Side-chain swaps in a minibinder against threonylcarbamoyl-AMP synthase

The target was a bacterial threonylcarbamoyl-AMP synthase.

Target sequence: MKRNNLQQASEKLHTGGVIAYPTESCYGLGCDPKDEQAIKMLLKIKHRDWTKGLILIAASVEQLYPYIDTNKFNIDKTEPGWPGPITWVVPAAENVSQYLRGDHAGIAVRVSDHPLTALICRTFDGPIVSTSANPEGCPPALSARDVRRYFGDKIDFIVKGSLGRLKKPTPIYDVLSGLCLRT

Starting binder: EEDEDYDEDDDDDDEDDERNYLLIEVFRKLQDKYPDVPQEDILKILTDLYFSGNFDELLALVQ

This is the structural model for those sequences.
């Protein structure tokens, strides 16, 4: 009973594991956004301050609906750039973990046009947590080899693949104000 | 041919990795050729080919 890489990644996500996978500009670390212990483990591995928050990455806007409060903003504002290399901070749904939101009311979300990232989310049947694959203060991993050098066996599965064409992380905009929070 | 990555031979099969890279290339070409087709429809096709192990059909889509 052999499983392909996407099935193995999905199994690890469902059991509270941390995976690495390619994104638009760098490798990311991910876990199940409904599993608060997995989120805490990811933050511990990365040495990241929980107050900064994390990104949810998805294959479609529909995957994001359980995590965002569509009564508080116009979802159509996000459509021109999605799927695509743009992250929006939007009002969060009521039960979203504080370790995902950080100390903010909103949540950062992206519908990715990176096909392997999107297929991971489709196979998992939901969005996944996303953050750059590096310890805090270090440059992001650009390869599976970099991920192993940083984290060793602390990463439960690495999905190998080429990065997208961005040279830096996606821009982040606040949907309510339109303010660019990251370029 | 020497593999510079000595970190673990249990690190995965090279053919699964090669399929991942090809998937990314095929997806991008299909998006470029059919910009009005929703991402979900392209992903359904590529999911079936990826999960069946139909590597030759993935290659054919980029030609």
């Amino acid at each position: 009973m052999k499983r392909n890489n996407l099935q193995q990644a999905s199994e690890k996500l469902h059991t509270g594991g941390v995976i690495a996978y390619p994104t638009e500009s760098c490798y990311g670390l991910g876990c199940d956004p409904k599993d608060e212990q997995a989120i805490k483990m990811l933050l511990k591995i990365k040495h990241r301050d929980w107050t900064k928050g994390l990104i949810l990455i998805a294959a479609s806007v529909e995957q994001l609906y359980p995590y965002i409060d569509t009564n508080k903003f116009n979802i159509d504002k996000t459509e021109p750039g999605w799927p695509g290399p743009i992250t929006w901070v939007v009002p969060a749904a009521e039960n979203v973990s504080q370790y995902l939101r950080g100390d903010h009311a909103g949540i950062a979300v992206r519908v990715s046009d990176h096909p392997l990232t999107a297929l991971i989310c489709r196979t998992f049947d939901g969005p996944i947590v996303s953050t750059s694959a590096n310890p805090e203060g270090c440059p992001p991993a650009l390869s599976a080899r970099d991920v192993r050098r940083y984290f060793g066996d602390k990463i439960d599965f690495i999905v190998k693949g080429s990065l997208g064409r961005l040279k830096k992380p996606t821009p982040i905009y606040d949907v309510l104000s339109g303010l660019c929070l990251r370029t | 041919e020497e593999d510079e990555d000595y970190d673990e031979d249990d690190d995965d099969d090279d053919e699964d990795d090669e399929r991942n890279y090809l998937l990314i290339e095929v997806f991008r070409k299909l998006q470029d050729k059919y910009p009005d087709v929703p991402q979900e429809d392209i992903l359904k096709i590529l999911t079936d080919l990826y999960f069946s192990g139909n590597f030759d059909e993935l290659l054919a889509l980029v030609q």

All structures and outcomes below reflect a model's prediction of the interface, and none was measured in the laboratory.

1. The first mutant combined D7E, I24T and F51H. Binder Asp7, in a loop, had no stable contact; Ile24, in helix 1, lay against target His114, Pro115, Leu116, Gly161 and Ser162; Phe51, in helix 2, met target Asn4, Leu6, Gln7 and Thr123. Benchmarked against the starting design, it ranked far lower for predicted binding and was dropped. It could not be placed reliably. Making two hydrophobic anchors more polar was a plausible cause, though no swap was isolated.

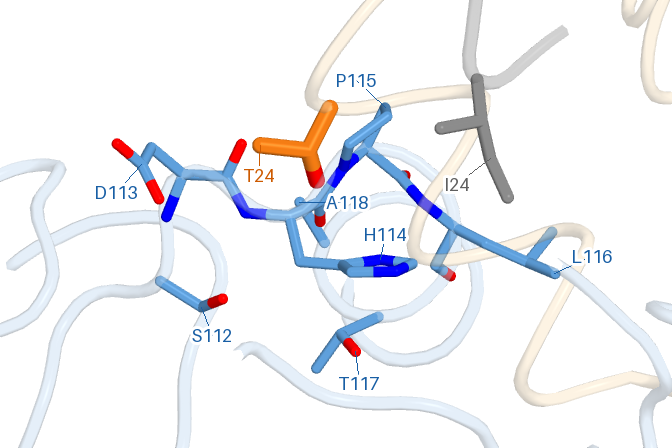
I24T laid onto the earlier pose beside target His114, Pro115 and Leu116, with the old side chain gray, the new one orange and target residues blue. Here and below, any dashes link polar atoms that lie close in one sampled model; the text goes by what most predictions agree on, which may be fewer bonds.

2. Y21R replaced a helix 1 tyrosine that rested on target Gly161 and Ser162. The variant showed improved predicted binding and became the running best. Arg21 made no lasting contact, while the salt bridge to target Lys160 passed from binder Asp17 to Asp13, and binder Leu43 reached target Leu119. The benefit may therefore have been indirect.

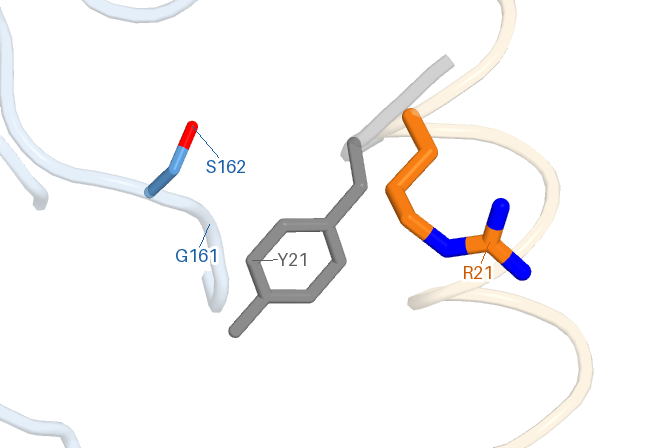
Y21R beside target Gly161 and Ser162.

3. F51L replaced the helix 2 ring that touched target Asn4, Leu6, Gln7 and Thr123. When it was modeled, the complex was strongly destabilized, and the swap was discarded. Leu51 reached only Gln7, suggesting that this patch needed the breadth of an aromatic ring as well as hydrophobicity.

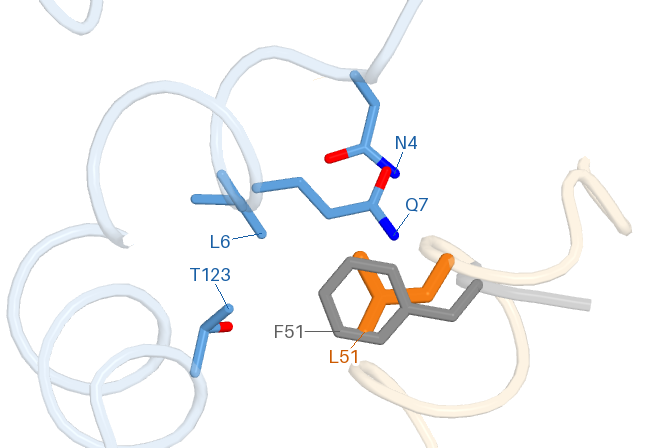
F51L among target Asn4, Leu6, Gln7 and Thr123.

4. D12E, I24Q and K44L came together. In helix 1, Asp12 grazed target Lys2 and Ile24 contacted target Pro115 and Leu116; in helix 2, Lys44 lay against the like-charged target Arg122. This mutant was predicted to bind far more loosely and was not kept. No dependable arrangement emerged. A polar amide may have suited the proline and leucine poorly, but the other swaps could have contributed.

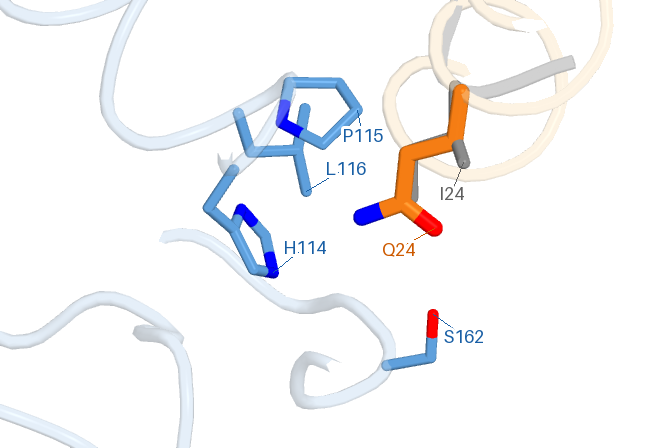
I24Q laid onto the earlier pose near target His114, Pro115, Leu116 and Ser162.

5. L23F, R28Y and L43F introduced aromatic rings. In helix 1, Leu23 touched target Leu119 and Arg28 sat near the like-charged target Arg165; in helix 2, Leu43 met target Ala118, Leu119 and Arg122. This form was computed to grip the target more tightly and became the running best. Phe23 added contact with target Pro115 and Leu116, Phe43 with Pro115, and Tyr28 lay against Pro115, Gly164 and Arg165. Fuller burial of the proline and relief of charge repulsion probably helped, though the credit belonged to the group.

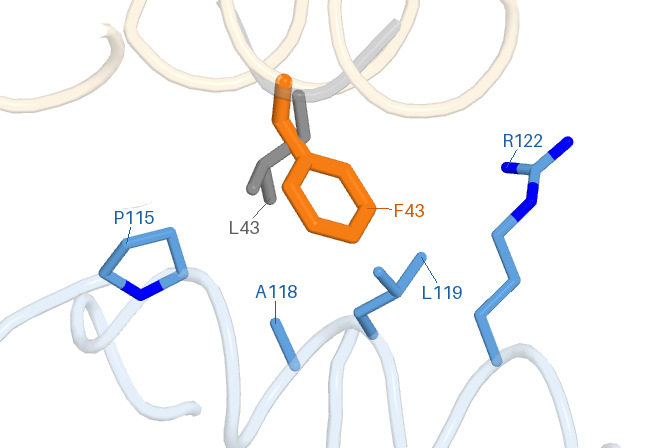
L43F, with the old binder laid onto the new pose, against target Pro115, Ala118, Leu119 and Arg122.

6. E40T changed a helix 2 glutamate without a persistent partner. The swap seemed inconsequential for predicted binding and was left out. Thr40 touched target Pro83, but this small contact apparently added little.

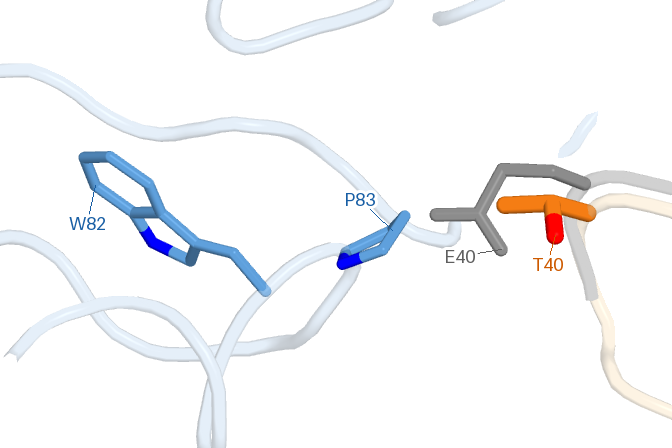
E40T near target Trp82 and Pro83.

7. The next mutant carried Q31R, T47A and V62R. Gln31, in helix 1, brushed target Arg165; Thr47, in helix 2, contacted target Leu119; Val62, in helix 3, had no regular partner. Benchmarked against the running best, it ranked higher for predicted binding and took its place. Arg31 formed a salt bridge with target Asp113, despite lying near Arg165. Ala47 only skimmed target Leu119 and Arg122, and Arg62 stayed unengaged. The new ion pair was the likeliest explanation, but was not tested alone.

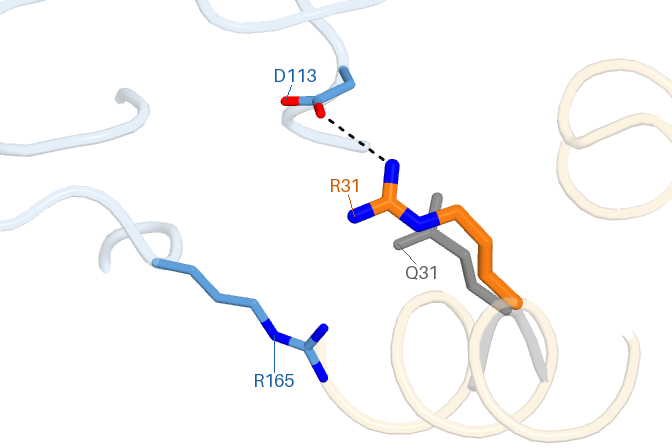
Q31R with target Asp113 and Arg165.

8. D48K reversed the charge of a helix 2 residue in slight contact with target Arg122. The variant showed essentially unchanged predicted binding and was not adopted. Lys48 found no consistent partner, so the position was probably too peripheral for charge to matter.

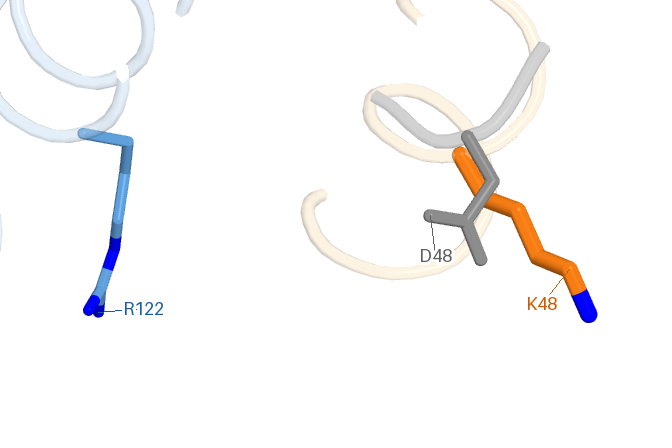
D48K near target Arg122.

9. D13E, D17N and I24T all fell in helix 1. Asp13 formed a salt bridge with target Lys160, Asp17 touched that lysine, and Ile24 spanned target His114, Pro115, Leu116, Gly161 and Ser162. When these swaps were modeled, the complex was about as stable, and the running best stood. Glu13 disengaged, Asn17 still touched Lys160, and Thr24 retained Pro115 and Ser162. Binder Asp14 took over the salt bridge and binder Arg21 hydrogen-bonded to Ser162, perhaps offsetting the losses.

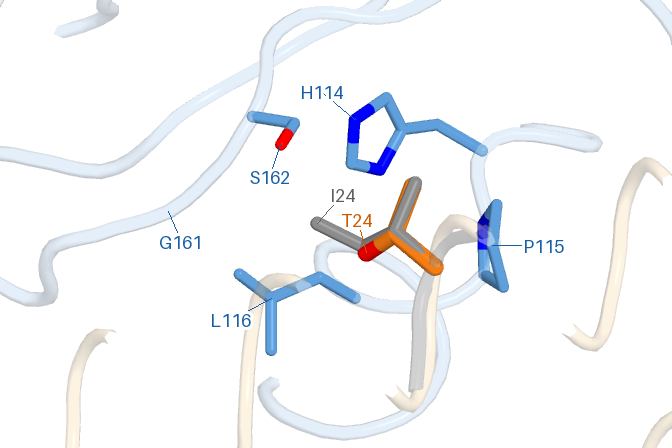
I24T among target His114, Pro115, Leu116, Gly161 and Ser162.

10. D17A removed a helix 1 carboxylate that rested against target Lys160. The mutant was expected to bind much like the running best and was set aside. Ala17 maintained the contact, while binder Asp11 and Asp14 paired with the lysine. The acidic stretch evidently offered interchangeable partners.

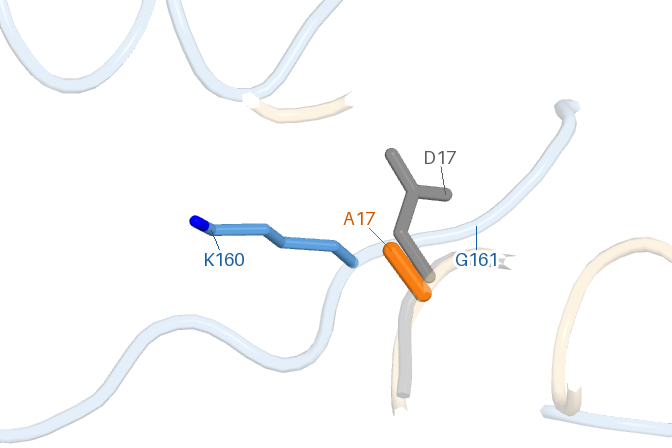
D17A beside target Lys160 and Gly161.

11. D17S, F27Q and F43L were combined. In helix 1, Asp17 touched target Lys160 and Phe27 target Pro115; in helix 2, Phe43 covered target Pro115, Ala118, Leu119 and Arg122. This form was predicted to grip less tightly and was rejected. Ser17 and Gln27 kept their partners, but Leu43 only grazed Pro115 and Ala118, and binder Arg31 lost its bridge to target Asp113. Since position 17 had tolerated alanine, the loss of one or both rings was the more probable cause.

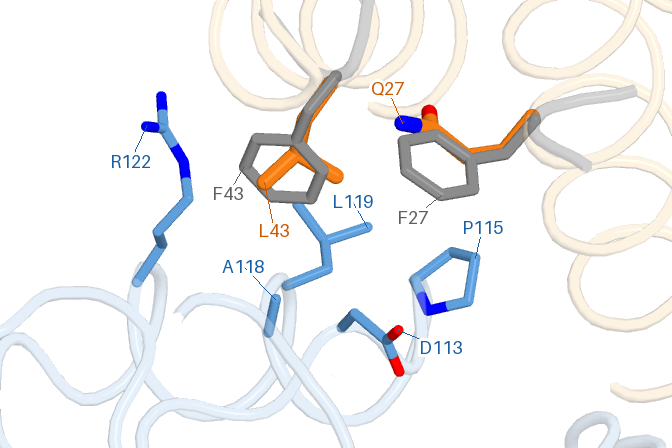
F43L and F27Q near target Asp113, Pro115, Ala118, Leu119 and Arg122.

12. F23N, F27Q and Y28R replaced helix 1 rings that all touched target Pro115. Phe23 also met target Leu119, and Tyr28 target Gly164 and Arg165. The combination appeared highly unfavorable to predicted binding and was abandoned. The model found no convincing way to dock it. Presumably the polar side chains covered the hydrophobic patch poorly, and Arg28 may have restored the repulsion with Arg165.

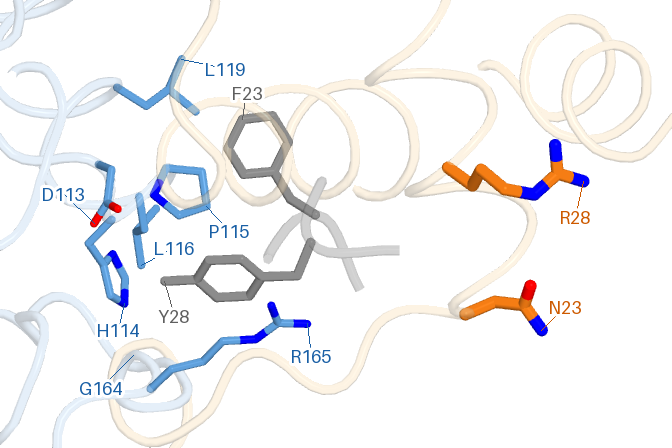
F23N and Y28R laid onto the earlier pose near target Pro115, Leu116, Leu119, Gly164 and Arg165.

13. E15A, N20Q and F43W followed. In helix 1, Glu15 paired with target Lys2, while Asn20 touched target Leu116 and hydrogen-bonded to target Asn5 and the Lys160 backbone. Phe43, in helix 2, contacted target Pro115, Ala118, Leu119 and Arg122. Against the running best, the mutant ranked far lower for predicted binding and was not retained. Ala15 lost the salt bridge and Gln20 the bond to Asn5. Trp43 kept the old contacts and hydrogen-bonded to the Pro115 backbone, but the binder shifted. The bulkier ring may have displaced it, although the lost polar interactions could equally have mattered.

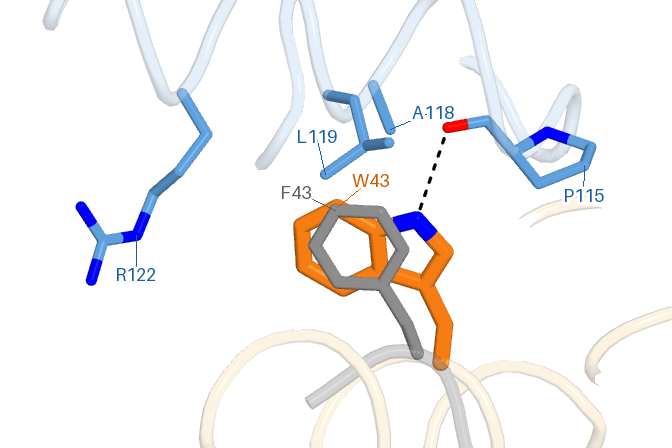
F43W against target Pro115, Ala118, Leu119 and Arg122.

14. I24T alone altered the helix 1 residue touching target His114, Pro115, Leu116, Gly161 and Ser162. The variant showed roughly unchanged predicted binding and was not carried forward. Thr24 kept only Pro115, while binder Arg21 hydrogen-bonded to Ser162. With the added rings nearby, isoleucine was apparently dispensable. The first mutant's decline may thus have owed more to F51H, though that binder lacked these rings.

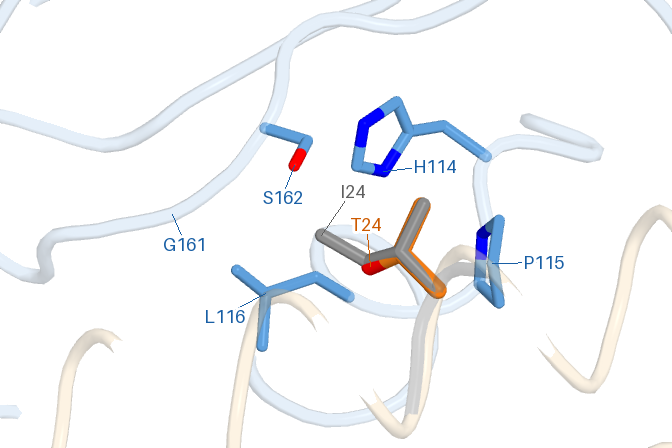
I24T with target His114, Pro115, Leu116, Gly161 and Ser162.

15. D13E, D17Q and A47L were made together. Asp13 and Asp17, in helix 1, contacted target Lys160, the former through a salt bridge; Ala47, in helix 2, lightly touched target Leu119 and Arg122. When this mutant was modeled, the complex was destabilized, and the running best remained. Glu13 and Gln17 preserved their interactions, Leu47 made fuller contact with both its neighbors, and binder Arg21 left target Ser162. These contacts did not clearly explain the decline; because positions 13 and 17 had been tolerant, crowding by leucine was one possibility.

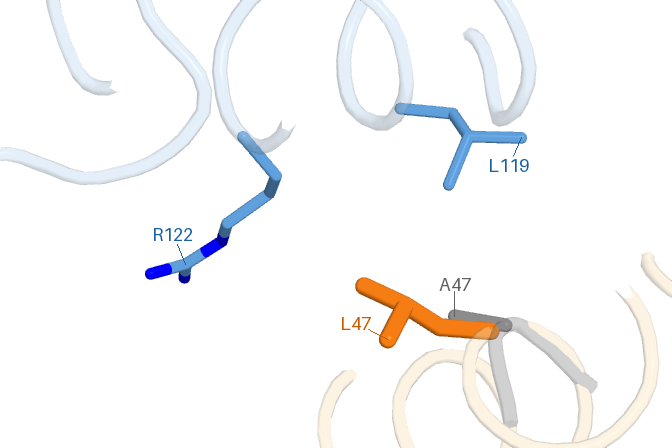
A47L beside target Leu119 and Arg122.

The best design overall was mutant 7, which carried Y21R, L23F, R28Y, Q31R, L43F, T47A and V62R. It ranked far above the start for predicted binding, with a confidently modeled interface.

Final binder: EEDEDYDEDDDDDDEDDERNRLFIEVFYKLRDKYPDVPQEDIFKILADLYFSGNFDELLALRQ

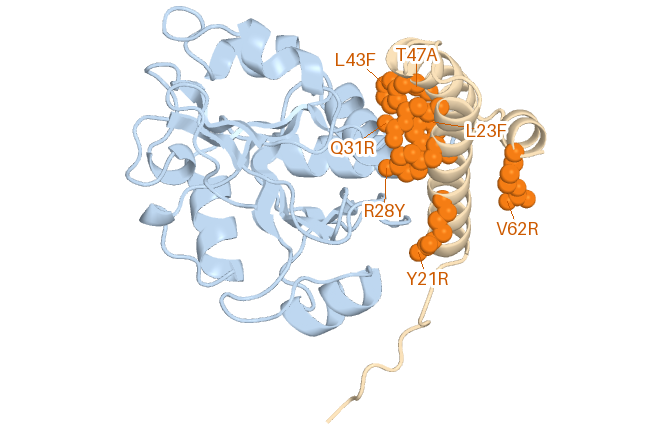
The final complex, with the target pale blue, the binder pale orange and side chains differing from the start as orange spheres.

The predictions favored aromatic coverage of the target's hydrophobic surface: binder Phe23, Phe27, Tyr28 and Phe43 around target Pro115 and Leu119, and binder Tyr50 and Phe51 against target Leu6 and Leu119. Of these, only position 51 was tested alone. Around this core, the favored design had binder Asn20 hydrogen-bonded to target Asn5 and the Lys160 backbone, binder Arg31 paired with target Asp113, and acidic helix 1 residues facing target Lys2, Lys160 and Arg165. Binder position 21 did better as arginine than tyrosine, positions 17, 40 and 48 tolerated the single swaps tried, and position 24 accepted threonine in the ring-rich design. The predictions argued against leucine at binder position 51 and, less certainly because the swaps came in groups, against polar replacements for the rings, leucine or tryptophan at 43, glutamine at 20 or 24, and a bulky side chain at 47.